# Tuning a two-helix minibinder against PsiB

The target is PsiB, the conjugation system SOS inhibitor of Enterobacteriaceae: MKTEYTPEYLARMTAGDFEECREAGHEFRRDLTHAVMVMLSIPDSWVMNGEYNGEFGGLFPVQVRFAPLHGRFRFALCSPGEISDRWLLLLISADGRSVTCVRDCPQFEPEMFSAALRLAATLDDEGYNLCYILAILTGEGVV

The starting binder has 65 residues: MTIEDAMRFIRSARNNLRFAMLLLERGIKEGGEAKKYIRLAMPIIDFAMIELRQAYKILEKIAEQ

The site combines a helical stretch of PsiB, from E20 to M39, with strand residue W87 and loops carrying P80, E82, D85 and F108. Nothing here is made or tested in a lab; all structures and binding effects are predictions. Each step mutates the incumbent, the best design so far, and is judged against it.

## 1. F19M/I44A/F47M

Is this variant predicted to bind PsiB more strongly? No, it appears much weaker, with no reliable pose.

The incumbent's F19, on helix 1, nestles among target L32, A35, V36, W87 and F108. Its I44 and F47, on helix 2, both meet target F28. Losing two rings and most of an isoleucine probably strips too much hydrophobic packing.

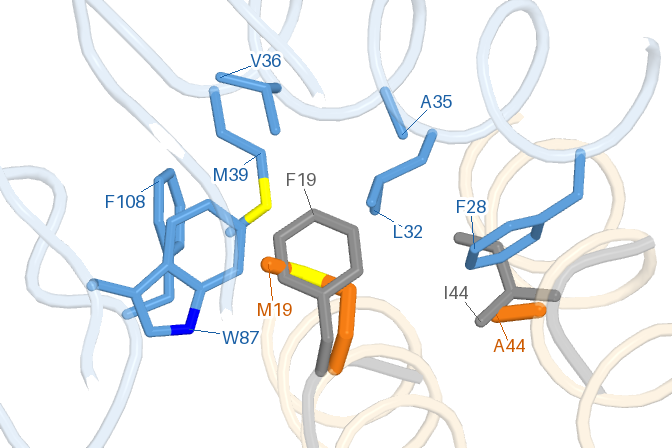
F19M and I44A overlaid on the incumbent's pose near target F28, L32 and W87, with old side chains gray, new ones orange and target residues blue. Here and below, any dashes link polar atoms that lie close in one sampled model; the text counts only contacts that most of the models share.

## 2. S12Q/I50F/Q54M

Is predicted binding preserved, improved or reduced? Preserved, so the incumbent stays.

Binder I50 only grazes the target, whereas F50 covers E20, C21 and A24. Binder M54 keeps target C21 but loses E20, and position 12 makes no steady contact either way. The binder's K57 gains a salt bridge to D17, while its R8 leaves E82 and its R26 loses a backbone hydrogen bond to M39. These changes may cancel.

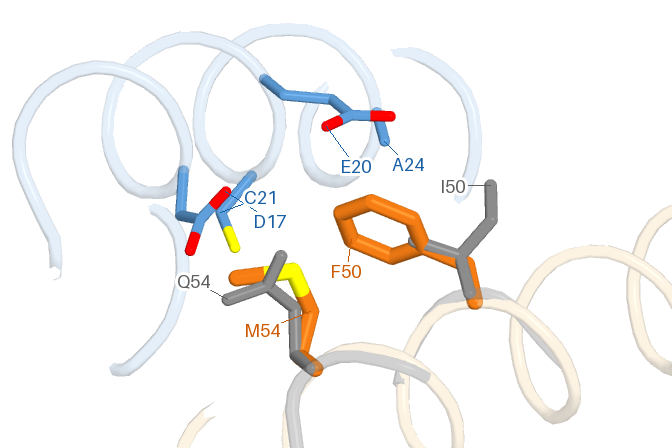
Q54M and I50F near target E20, C21 and A24, with the old binder overlaid on the new pose.

## 3. F9W/S12F/N15Y

What does this do to the modelled strength of the complex? It weakens it sharply, leaving placement uncertain.

Binder F9 rests on target F18 and C21, and binder N15 on P80 and D85. Three larger aromatics along helix 1 may crowd this face.

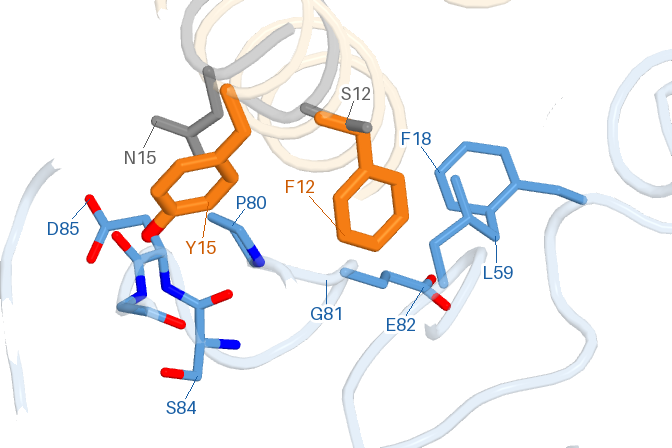
N15Y and S12F overlaid on the incumbent's pose near target F18, P80 and D85.

## 4. L40M/P43K/Q54N

Keep or toss, binding-wise? Toss; predicted binding worsens.

Binder M40 keeps target A35 and V38 but loses H34, and the shorter N54 scarcely reaches C21. Binder K43 lies against target D31, as proline did, without forming a salt bridge. The binder's R8–E82 contact and R26–E111 salt bridge also vanish, suggesting a generally looser fit.

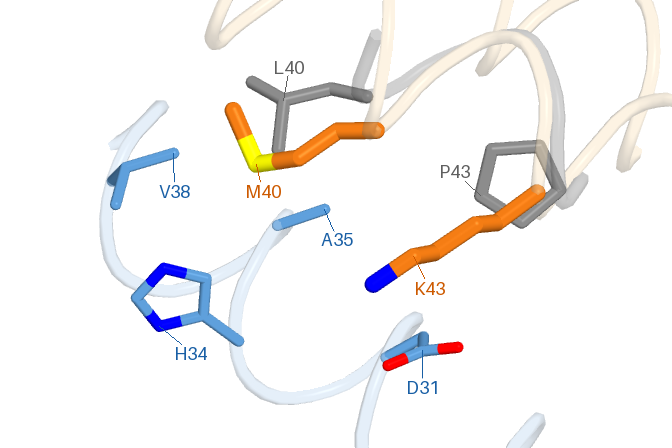
L40M and P43K beside target D31, H34, A35 and V38.

## 5. F9Y/R11K/Q54K

Is this variant predicted to bind more strongly? No, it appears far weaker, and no convincing complex emerges.

The mutations add a hydroxyl to the ring against target F18, shorten the arginine beside target D85, and put a positive charge near target E20 and C21. The old contacts don't explain so large a drop.

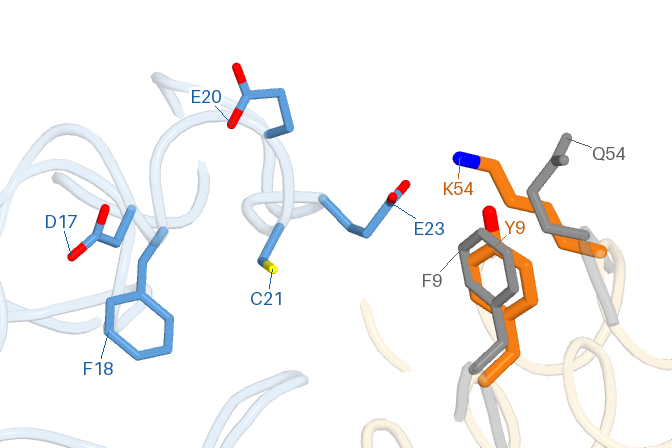
F9Y and Q54K near target F18, E20 and C21.

## 6. N15D/F19A/L22V

Is predicted binding preserved, improved or reduced? Greatly reduced, with no dependable pose.

Binder A19 is too small to fill the hydrophobic pocket, and V22 has less reach toward target F108. Binder D15 also puts an acid beside target D85. Any of these could contribute.

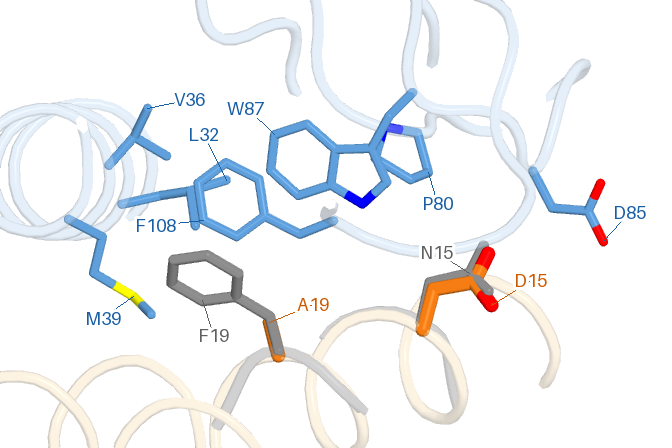
F19A and N15D overlaid on the incumbent's pose near target L32, D85, W87 and F108.

## 7. R8I/L22E/L23I

What happens to the modelled complex? It weakens drastically and cannot be placed with confidence.

Binder R8 loses its positive charge beside target E82, while E22 brings a negative charge to target F108's ring. Both are plausible costs. Binder L23, against target A35 and M39, changes only shape.

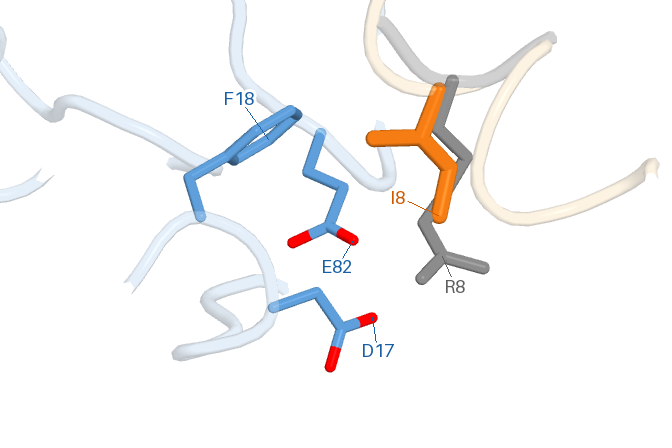
R8I overlaid on the incumbent's pose near target D17, F18 and E82.

## 8. S12N/L22Y/L40Y

Keep or toss? Toss; predicted binding falls steeply, and the pose is unresolved.

Binder L22 already touches target F108, and binder L40 sits against H34, A35 and V38. Tyrosines may be too bulky for these spots. Binder S12 has no steady contact to lose.

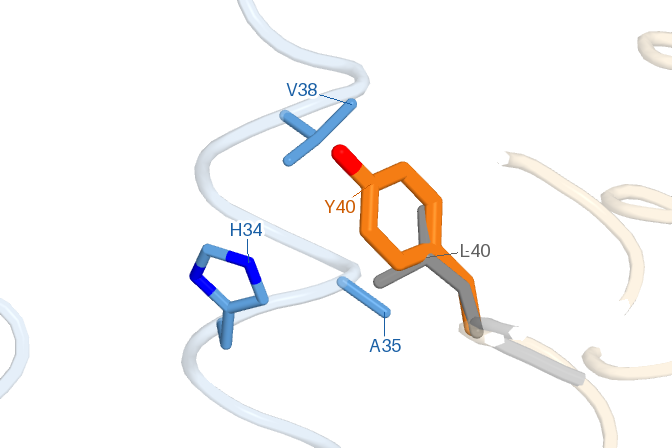
L40Y overlaid on the incumbent's pose beside target H34, A35 and V38.

## 9. R8Y/F19L/F47M

Is stronger binding predicted here? No, much weaker, without a trustworthy pose.

Binder L19 and M47 remain hydrophobic, but may not match the broad rings they replace against target W87 and F28, respectively. The binder's positive charge near target E82 goes too, so the cause is not isolated.

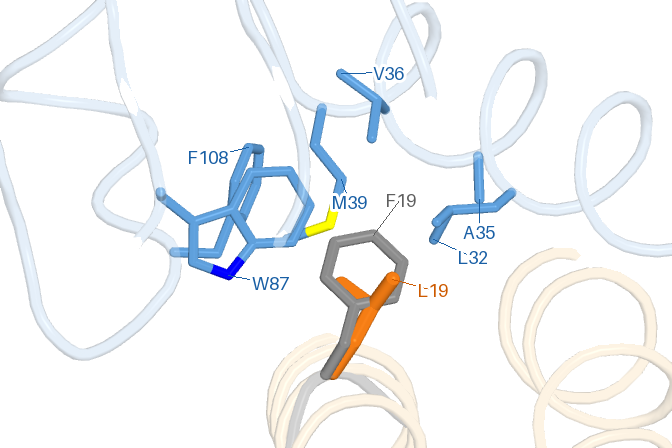
F19L overlaid on the incumbent's pose near target L32, W87 and F108.

## 10. L22Q/L23I/K57R

Is predicted binding preserved, improved or reduced? Improved, and this becomes the incumbent.

Binder Q22 still lies against target F108, and its amide adds a hydrogen bond to that residue's backbone, which leucine cannot do. Binder R57 forms a salt bridge with target E20, where lysine had no steady partner. Binder I23 keeps M39 but releases A35.

Elsewhere, the binder's R18 hydrogen-bonds to the P106 backbone and its Y37 meets M39, while its R26–E111 and I44–L32 contacts lapse. The new polar links plausibly outweigh the losses.

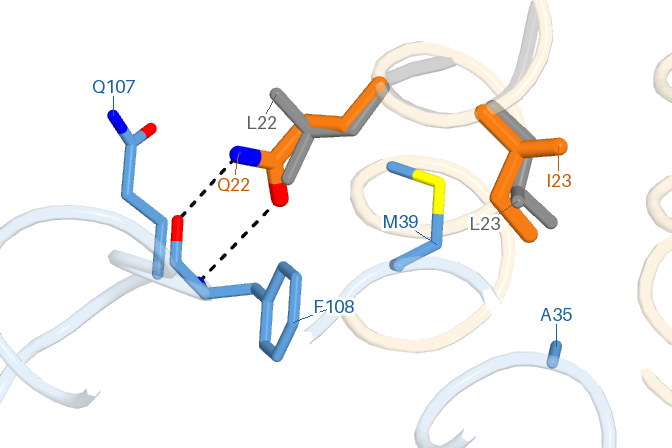
L22Q and L23I beside target A35, M39 and F108.

## 11. N16E/Y37W/R53L

What does this do to the modelled complex? It weakens it severely, leaving no credible pose.

Binder E16 puts a charge where neutral asparagine meets target F28, which may be costly to bury. Binder W37 enlarges the ring on target M39, and L53 removes a positive charge that only brushes target E20.

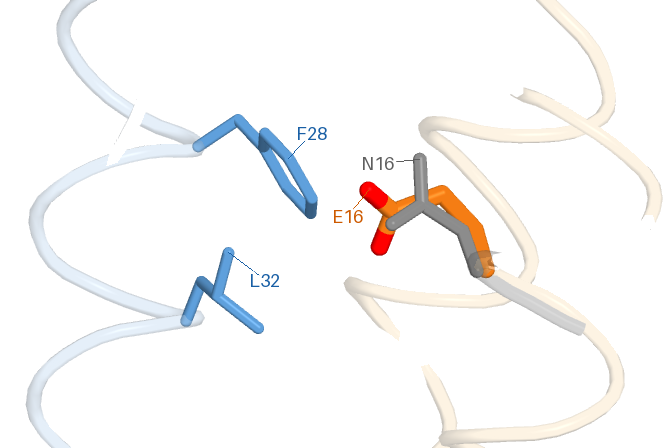
N16E overlaid on the incumbent's pose beside target F28 and L32.

## 12. D5L/L40V/I50F

Keep or toss? Keep; predicted binding improves, giving a new incumbent.

Binder F50 again spreads over target E20, C21 and A24. The smaller binder V40 keeps A35 and V38 while releasing H34, and position 5 has no steady contact before or after. The binder's Y37 gains V38 and its I44 gains D31 and L32, though its R18 hydrogen bond goes.

Helix 2 may be seating more snugly. Since I50F also appears in the neutral step 2, it cannot simply take the credit.

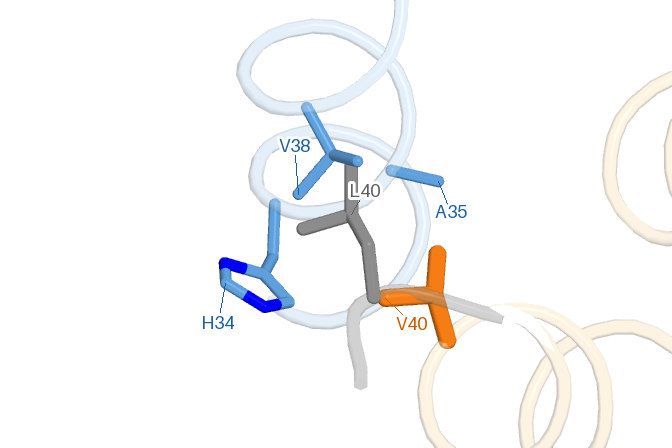
L40V beside target H34, A35 and V38.

## 13. R11V/Q22E/K36P

Is this variant predicted to bind more strongly? No, far more weakly, with no settled placement.

Binder R11 and K36 only skim the target, but proline could distort helix 2. Binder E22 also lacks glutamine's hydrogen-bond donor, potentially breaking the link to target F108's backbone.

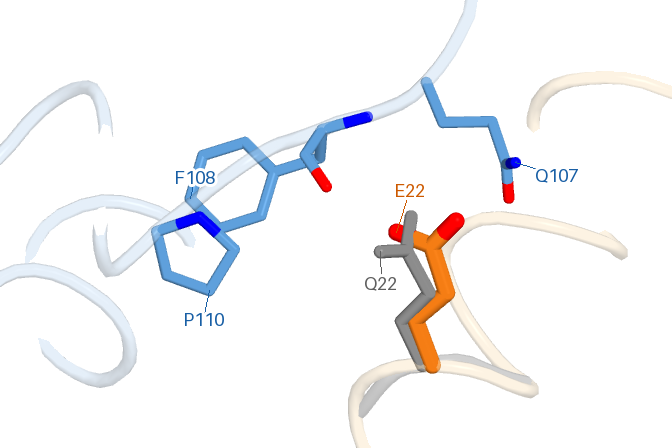
Q22E overlaid on the incumbent's pose near target Q107, F108 and P110.

## 14. F9M/R11N/F50Y

Is predicted binding preserved, improved or reduced? Reduced.

Binder Y50 keeps only target A24, losing E20 and C21, and binder Y37 slips off V38. Position 9 now has no steady contact with either side chain, and position 11 just grazes target D85 in both designs. That makes the added hydroxyl the leading suspect, though it is not tested alone.

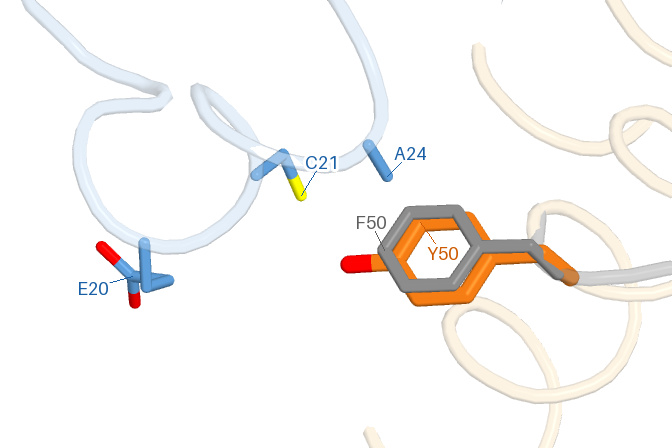
F50Y beside target E20, C21 and A24.

## 15. I44Y/F50D/I58L

What happens to the modelled complex? It becomes much weaker, and its geometry is uncertain.

Tyrosine may overfill binder I44's place against target F28, D31 and L32. Binder D50 trades a well-seated ring for an acid near target E20, inviting repulsion. Binder I58 has no steady target contact.

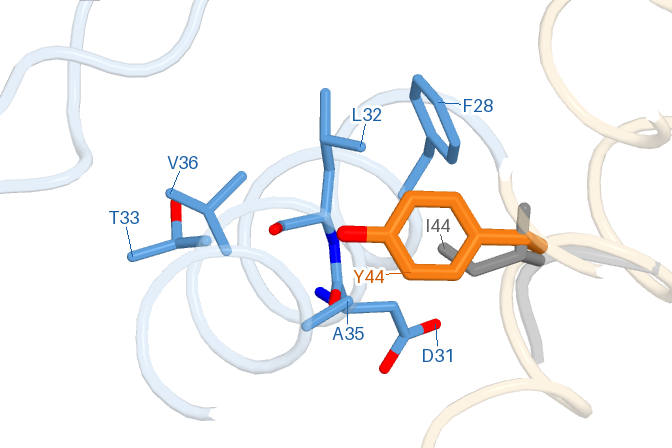
I44Y overlaid on the incumbent's pose near target F28, D31 and L32.

## 16. Q22L/Y37N/K61E

Keep or toss? Toss; predicted binding worsens greatly, with no reliable pose.

Binder L22 cannot hydrogen-bond to target F108 through its side chain, and N37 removes the ring covering target V38 and M39. The starting design docks with L22, so that reversal seems an incomplete explanation. Binder K61 has no steady partner on PsiB.

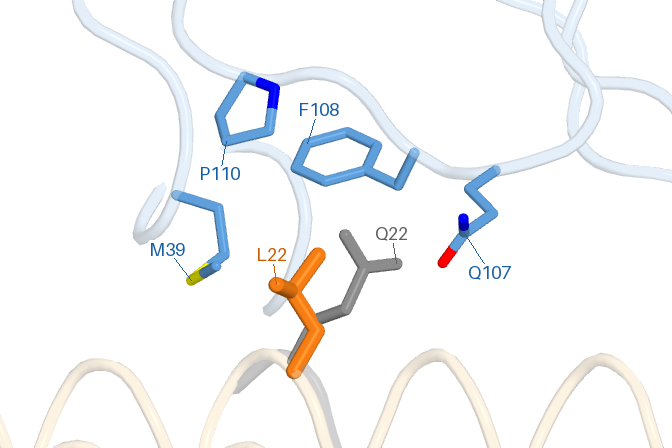
Q22L overlaid on the incumbent's pose near target M39, F108 and P110.

## What PsiB wants from a binder

The best design comes from step 12 and carries D5L/L22Q/L23I/L40V/I50F/K57R. It is predicted to bind far better than the start, with a confidently modelled interface.

Its sequence is: MTIELAMRFIRSARNNLRFAMQILERGIKEGGEAKKYIRVAMPIIDFAMFELRQAYRILEKIAEQ

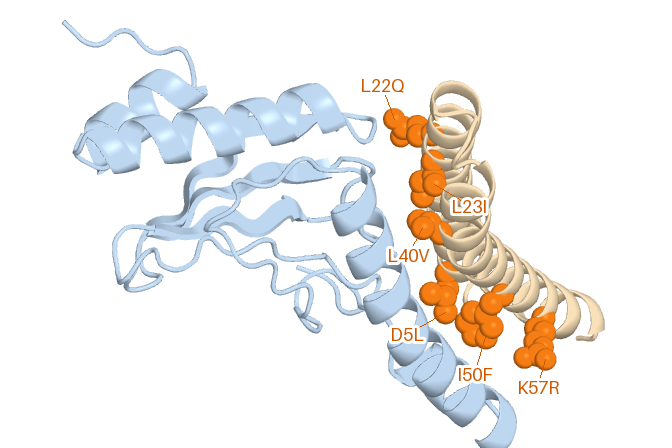
The final complex, with PsiB pale blue, the binder pale orange and side chains that differ from the start as orange spheres.

Because mutations come in threes, preferences at single positions are inferences. The predictions favor a hydrophobic center, with binder F19 against target L32, W87 and F108, and binder I44 and F47 on target F28. Around it, they favor binder F50 over C21 and A24, a compact V40 on A35 and V38, and I23 and Y37 on M39.

At the rim, they favor hydrogen-bond donors and positive charges. Binder Q22 and R26 reach the backbones of target F108 and M39, and binder N15 bonds to D85. The binder's R8, R14 and R57 pair with target E82, D85 and E20, respectively.

The predictions argue against replacing the rings at binder positions 19 and 47, putting tyrosine at 40, 44 or 50, and placing acids at 15, 16, 22 or 50.